# Shaping a nanobody against a helical Yersinia protein

The target is a carboxymuconolactone decarboxylase-like domain-containing protein from Yersinia: MVEQRLYFSKLSPATYEALVSASMSLDKSSLPKMLIELIFMRVSQINGCAFCLDMHGKFLRNHGFDNAKMDVIAGWKLSNLFSEAERAALDWAEAVTHITTSGTPDSTFNALKAHFTDTQISDLTFAISIMNAFNRLAVSLRQ

The starting binder is a nanobody: QVQLQESGGGLVQPGGSLRLSCAASGTDSDLILMGWYRQAPGKERELVASITKSGTTIYAESVEGRFTISRDNVKNTLYLQMNSLKPEDTAMYYCRDKFEDSWGQGTQVTVSS

The predicted pose of the binder on its target:
Amino acid sequence: MVEQRLYFSKLSPATYEALVSASMSLDKSSLPKMLIELIFMRVSQINGCAFCLDMHGKFLRNHGFDNAKMDVIAGWKLSNLFSEAERAALDWAEAVTHITTSGTPDSTFNALKAHFTDTQISDLTFAISIMNAFNRLAVSLRQ
Amino acid sequence: QVQLQESGGGLVQPGGSLRLSCAASGTDSDLILMGWYRQAPGKERELVASITKSGTTIYAESVEGRFTISRDNVKNTLYLQMNSLKPEDTAMYYCRDKFEDSWGQGTQVTVSS
Repeated sequence: MVEQRLYFSKLSPATYEALVSASMSLDKSSLPKMLIELIFMRVSQINGCAFCLDMHGKFLRNHGFDNAKMDVIAGWKLSNLFSEAERAALDWAEAVTHITTSGTPDSTFNALKAHFTDTQISDLTFAISIMNAFNRLAVSLRQ
Repeated sequence: QVQLQESGGGLVQPGGSLRLSCAASGTDSDLILMGWYRQAPGKERELVASITKSGTTIYAESVEGRFTISRDNVKNTLYLQMNSLKPEDTAMYYCRDKFEDSWGQGTQVTVSS
């Protein structure tokens, strides 16, 4: 049985609320909501955040995301179920999540420009960063 | 799972006002991020406004300046004050707890002369 180490939302409420508010601002992004949630799901898979996987998986299923596509998100590179825009975003999400080893290659970044505006790329990178932050809190404190 | 129940919808003339309420009950949800969404016939459900527990808000551009979201953290109730209503605001309005992705059954708002 895994017990939560600390209830960080109650112990650090102001800081937690600031992070929630940052994620809230993504609702005004012109990025498709389903793309953002796909990215949240993939980042949460990489970081092993069960709480986040449950939350974002539930959202995807409740909003019509295809079950076959859901099953193969981690294998996106070899799947034909993901659009070129989704593939560019997924590649970027992996590079940013693995930032200490990936070097966020110019080729991965430049592939985004075919599909996204500068503002959308900035929003996408914030989405990836915010999800990593939540994943780190939830995983390290055993939420 | 939190249970959400909307109320306050109805028929109103253009330029009129309505106040929607959403009562949250059930297990202890923290209700960190709540919002109002709407769906007009044949259209996708869209965000109207959302609010954090501490009171930070965002609004869709189409309603900014006319609608005000608020919440009562003691009563666990979410509100939407809708002023200067237009026919384009006609929709089923839904309350949502974002973190649990829990929705109410909706309340109809109809703006018609």

The site lies on the target's helices. One stretch presents Y16, V20 and M24 among the charged E17, D27 and K28, and another presents M55, K58, F59, N62 and H63. Numbering runs sequentially along each chain, without an antibody scheme, and all mutations are in the binder. Every structure and outcome here is predicted, and none is measured.

## The three binding loops

In CDR3, D101 rests against target F59 and hydrogen-bonds to target N62 and H63. What does D101P do? Predicted binding is greatly reduced, and no reliable pose emerges. Proline cannot form those side-chain hydrogen bonds and restricts the backbone, either of which could explain the loss.

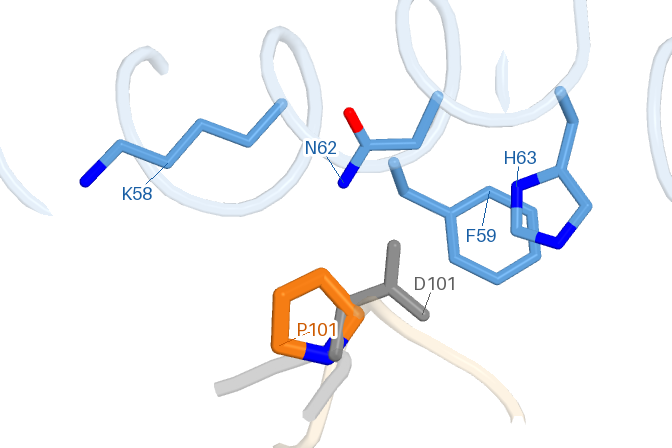
D101P near target K58, F59, N62 and H63, with the old side chain gray, the new one orange and target residues blue. Each close-up shows one of several predicted models, with close polar atoms joined by dashes; only those that persist from model to model count as bonds in the text.

In CDR2, T52 hydrogen-bonds to target E17 and leans on target M24, while K53 only grazes E17. How does T52S/K53T fare? It underperforms badly in silico and cannot be placed with confidence. Serine keeps the hydroxyl but lacks a methyl group that may support packing, though K53T could also be responsible.

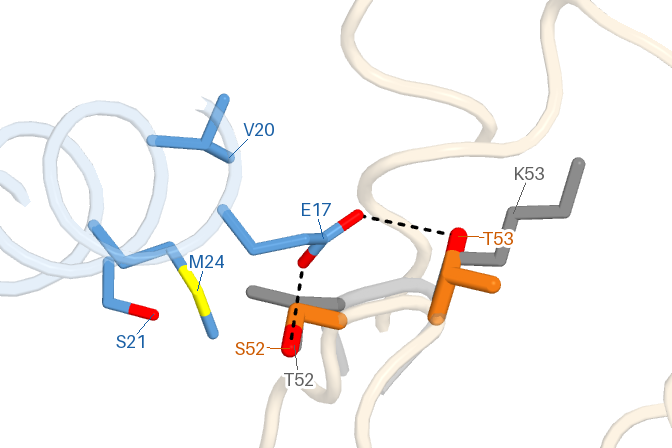
T52S/K53T beside target E17, V20, S21 and M24.

I32 in CDR1 sits against target Y16 and V20. What happens with the smaller, polar side chain of I32S? The modelled interaction gets stronger, making this mutant the running best. S32 only brushes target Y16, E17 and V20, but binder S50 and T56 now meet target M24. Less bulk in CDR1 may let CDR2 settle closer.

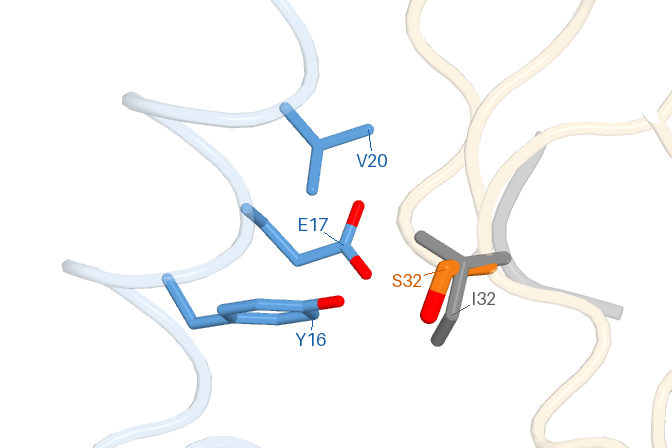
I32S with target Y16, E17 and V20.

D30 in CDR1 skims target S9 and Y16, and S50 in CDR2 lies against target M24. Does D30S/S50K help or hurt? It is expected to hurt severely, and no dependable complex forms. A long, charged lysine may not fit where serine meets methionine, although the two mutations cannot be separated.

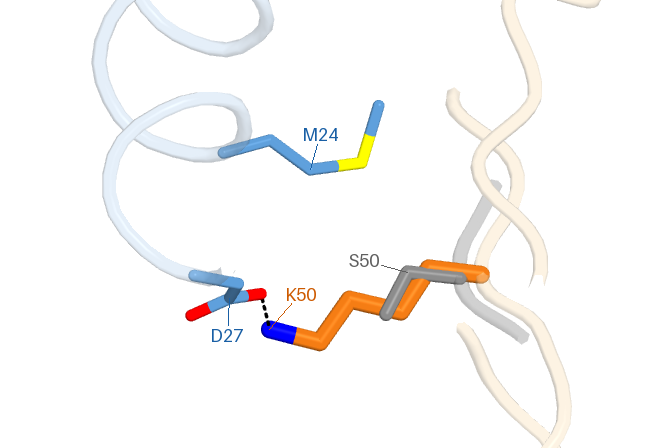
S50K near target M24 and D27.

F99 in CDR3 contacts target V20 and M55. What of D30E/F99E, which also lengthens the binder residue grazing target S9 and Y16? The modelled interaction gets much weaker, leaving the pose uncertain. Placing a carboxylate against hydrophobic side chains is a plausible cause, with the share of D30E unknown.

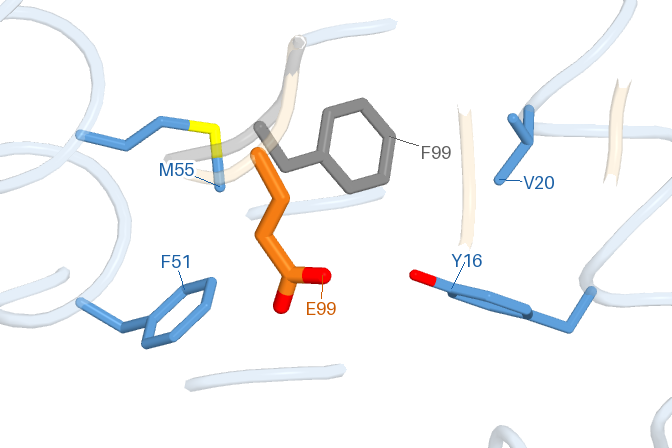
F99E among target Y16, V20, F51 and M55.

## Around target E17, M24 and D27

Binder S54 lies against target E17 and hydrogen-bonds to it through both backbone and side chain, while binder S32 lightly touches target Y16, E17 and V20. How does S32D/S54N compare? It is predicted to diminish binding sharply, with no trustworthy pose. Aspartate may repel target E17, or asparagine may disturb the bonding geometry.

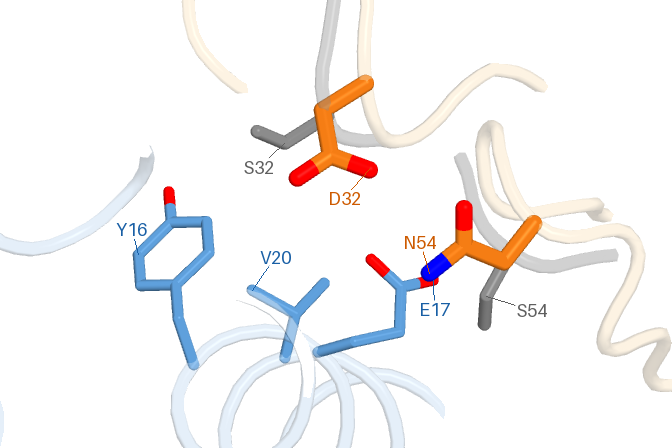
S32D/S54N with target Y16, E17 and V20.

What about S54A/T56K, which removes the hydroxyl bonded to target E17 and replaces the threonine on target M24? Predicted binding is improved, and both mutations join the running best. A54 keeps the backbone hydrogen bond and packing with E17, and K56 still lies on M24. Binder S32 gains packing with target V20, and binder I58 with target D27. The hydroxyl appears dispensable, and lysine may offer a hydrocarbon stem for packing along with positive charge near an acidic residue.

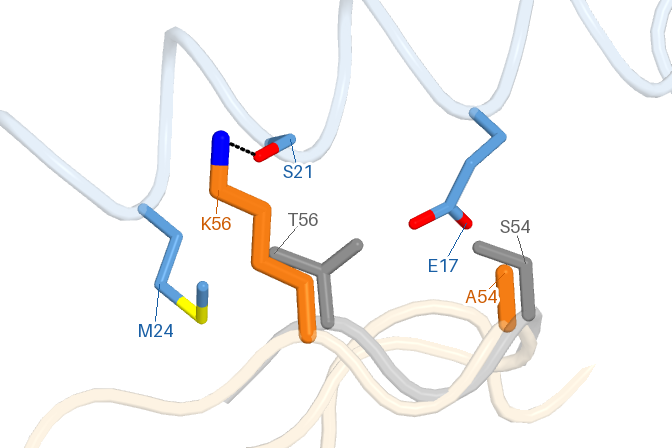
S54A/T56K beside target E17, S21 and M24.

Binder K56 touches target M24, and binder F99 touches target V20 and M55. How do the hydrophobic replacements in K56F/F99L do? This mutant underperforms by a wide margin in silico and finds no convincing pose. Shape may matter as much as hydrophobicity at one or both positions.

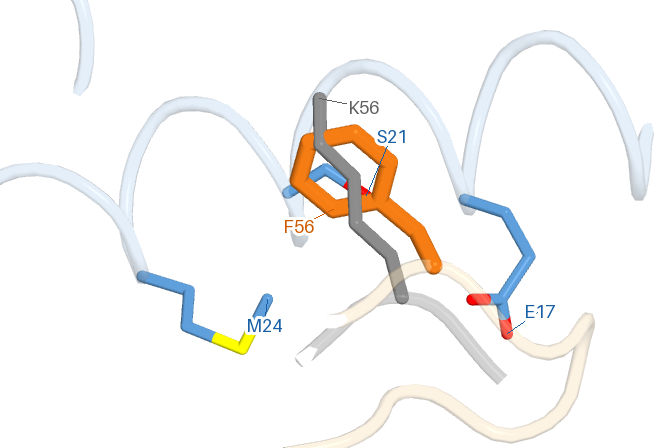
K56F near target E17, S21 and M24.

What if the lysine on target M24 is replaced alongside the aspartate skimming target S9 and Y16, as in D30K/K56F? Predicted binding is again greatly reduced. K30 makes no lasting contact, and F56 lies on target E17 and S21 instead of M24. Binder S32, S50 and T52 lose packing with target V20, M24 and E17, respectively. The ring may displace CDR2, though K56F is never tested alone.

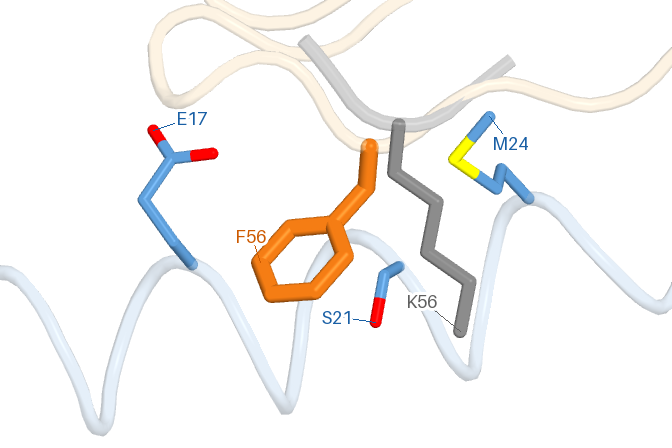
K56F of the D30K/K56F mutant, with target E17, S21 and M24.

L33 in CDR1 nestles against target V20 and M24, and K98 in CDR3 forms a salt bridge with target D27. What follows from L33P/K98A? The modelled interaction gets far weaker, and the binder has no reliable placement. Alanine cannot make the salt bridge and proline may distort CDR1, so either could be costly.

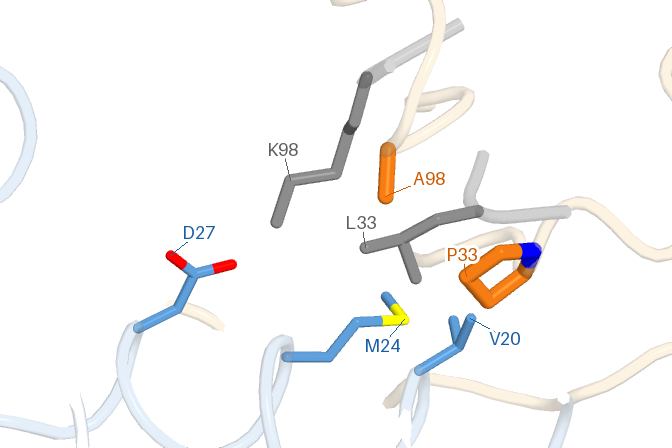
L33P/K98A with target V20, M24 and D27.

In CDR2, I58 spans target M24, D27 and K28, while K53 grazes target E17. How does K53R/I58F turn out? It is expected to hurt a great deal. Both new residues keep the same partners, but binder S32 and S50 lose their packing, and binder E100 loses a backbone hydrogen bond to target K58. The added bulk may shift the nanobody as a whole.

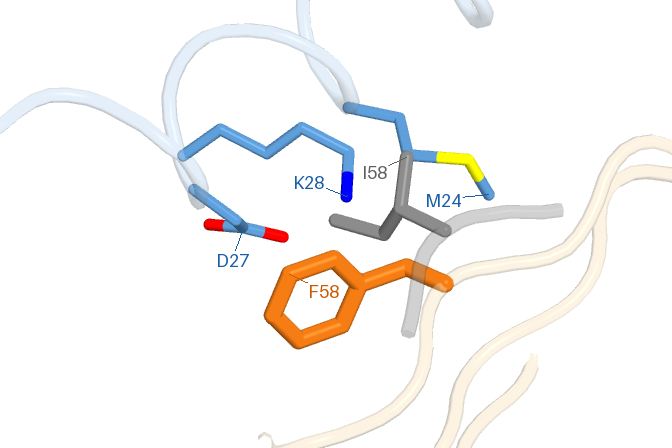
I58F against target M24, D27 and K28.

## CDR3 and the charged residues it faces

I58L/S102E reshapes that isoleucine on target M24, D27 and K28, and replaces a CDR3 serine that scarcely reaches target K58. Which way does the prediction move? The mutant outperforms the running best in silico and takes its place. E102 forms a salt bridge with target K58, while binder L58 keeps target M24 and K28 but leaves D27. Binder S32 and R96 lose packing with target V20 and F59, respectively. The new charge pair plausibly outweighs these losses, though leucine may contribute.

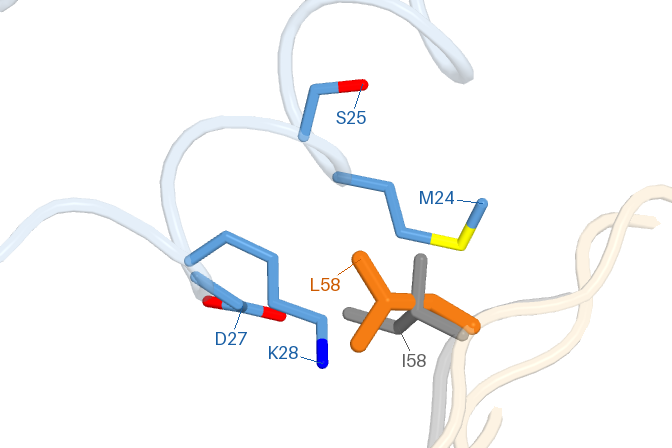
I58L beside target M24, S25, D27 and K28.

The backbone of binder E100 bonds to target K58, and binder D101 engages target F59, N62 and H63. What does E100G/D101P bring? Predicted binding is reduced. G100 merely brushes target M55, and P101 rests on target K58. New packing appears elsewhere, but probably cannot repay the hydrogen bonds lost here and the contacts lost in CDR2.

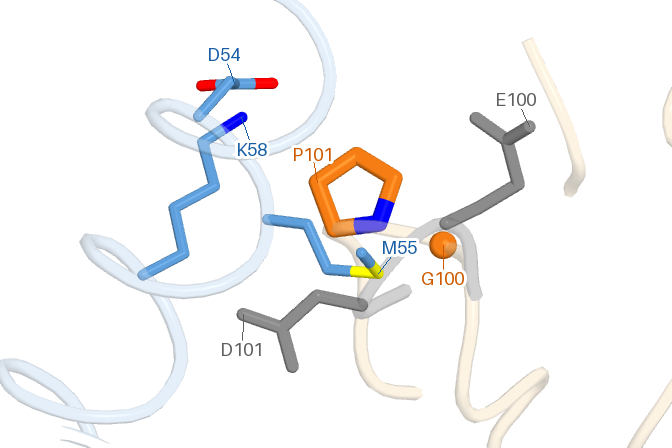
E100G/D101P near target D54, M55 and K58, with the old binder overlaid on the new pose.

Binder K53 hardly touches target E17, whereas binder K98 pairs with target D27. What is the effect of K53Y/K98R? It is predicted to diminish binding. Y53 stays peripheral, and R98 trades the salt bridge for contact with target F134. Despite gains elsewhere, binder S50 and T52 lose packing, which may add to the cost of the missing charge pair.

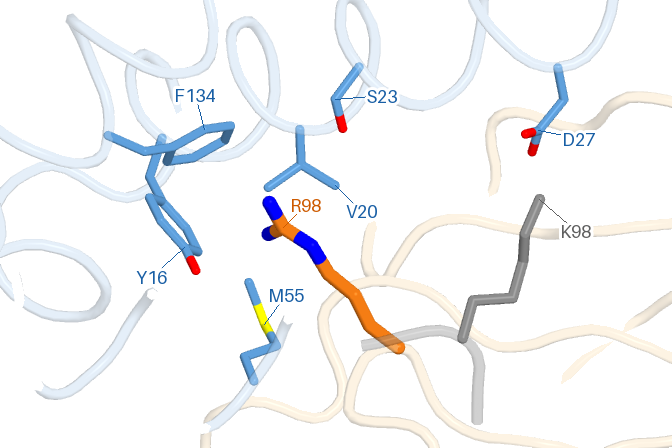
K98R among target Y16, V20, S23, D27, M55 and F134.

How about K98R/D101P, changing both the partner of target D27 and the partner of target F59, N62 and H63? The modelled interaction gets weaker. R98 keeps the salt bridge this time, but sits near the like charge of target K33. P101 lies on target K58 without the aspartate's hydrogen bonds, a likely part of the loss.

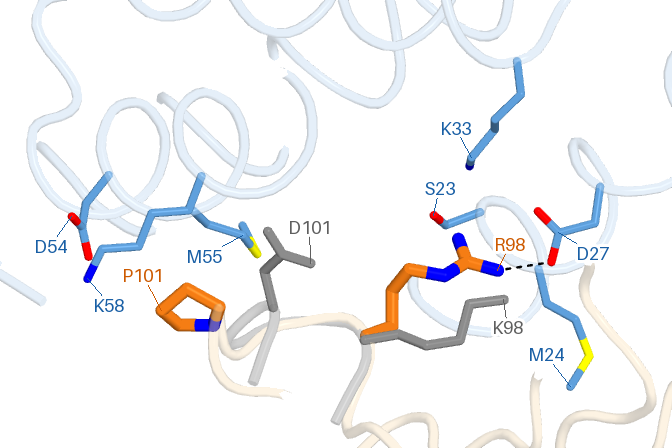
K98R/D101P near target D27, K33, D54, M55 and K58, with the old binder superimposed on the new pose.

Binder F99 now rests on target V20, next to the lysine that pairs with target D27. Does K98R/F99M help or hurt? It is expected to hurt. R98 again bridges to target D27 close to target K33, while M99 only skims target Y16 and M55. A flexible methionine may fill this space less well than a ring, and charge repulsion may also count.

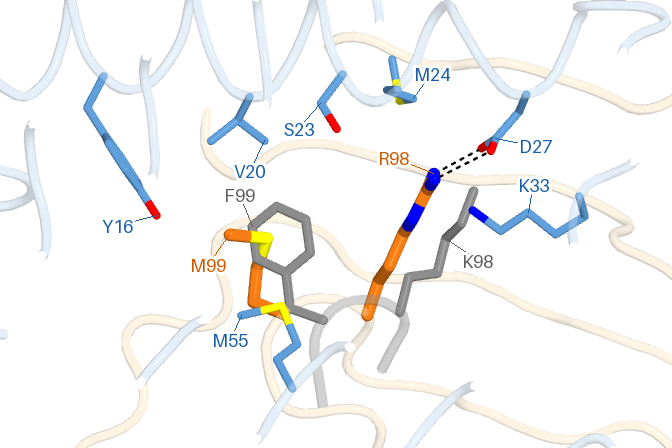
K98R/F99M with target Y16, V20, D27, K33 and M55.

What happens when K53Y/D101P alters the light touch on target E17 and the contacts with target F59, N62 and H63? The mutant underperforms in silico. Y53 still just grazes E17, and P101 meets target K58. Binder D30, S32 and K56 gain contacts as S50, T52 and A54 lose some. The proline is the likelier cause.

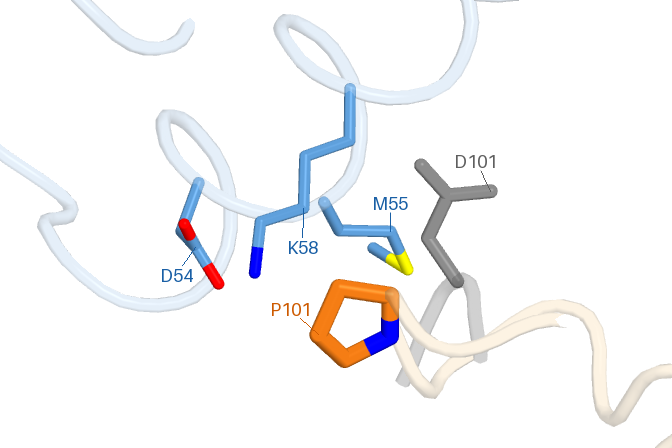
D101P near target D54, M55 and K58, with the old binder laid over the new pose.

And D101P alone, replacing the aspartate on target F59, N62 and H63 in the present running best? Predicted binding is reduced. P101 again lies on target K58. Binder D30, R96 and K98 gain contacts, but S50 and T52 lose packing and A54 loses its backbone bond to target E17. This mutation suffices for a loss, apparently by unsettling CDR2 as well as its own site.

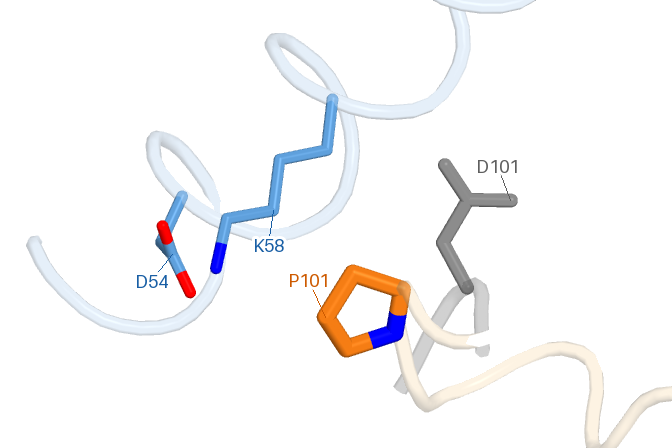
D101P beside target D54 and K58, with the old binder aligned to the new pose.

## The interface as a whole

The best design carries I32S/S54A/T56K/I58L/S102E. It far outperforms the start in silico, and its interface is predicted with confidence.

Its sequence is: QVQLQESGGGLVQPGGSLRLSCAASGTDSDLSLMGWYRQAPGKERELVASITKAGKTLYAESVEGRFTISRDNVKNTLYLQMNSLKPEDTAMYYCRDKFEDEWGQGTQVTVSS

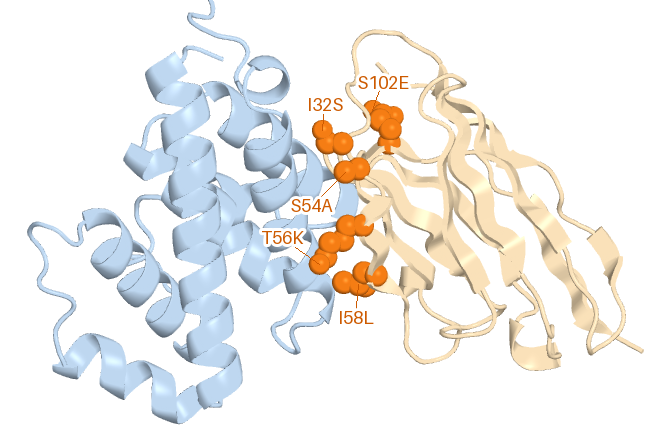
The whole final complex, with the target pale blue, the binder pale orange and side chains that differ from the start as orange spheres.

The predictions favor a binder that surrounds target M24 with nonaromatic side chains, here L33, S50, T52, K56 and L58. Hydrogen bonds flank this patch: binder T52 and the A54 backbone hold target E17, and binder Y59 makes a backbone bond with target K28. A small, neutral residue suits binder position 32, and alanine is enough at 54.

In CDR3, they favor lysine at 98 for target D27, phenylalanine at 99 for target V20, and aspartate at 101 for target F59, N62 and H63. Glutamate at 102 and the backbone of binder E100 both engage target K58.

The clearest thing to avoid is proline at binder position 101. Aromatic rings at 56 or 58, lysine at 50, acids at 32 or 99, proline at 33 and replacements for K98 also accompany weaker predicted binding, though each is seen only alongside another mutation.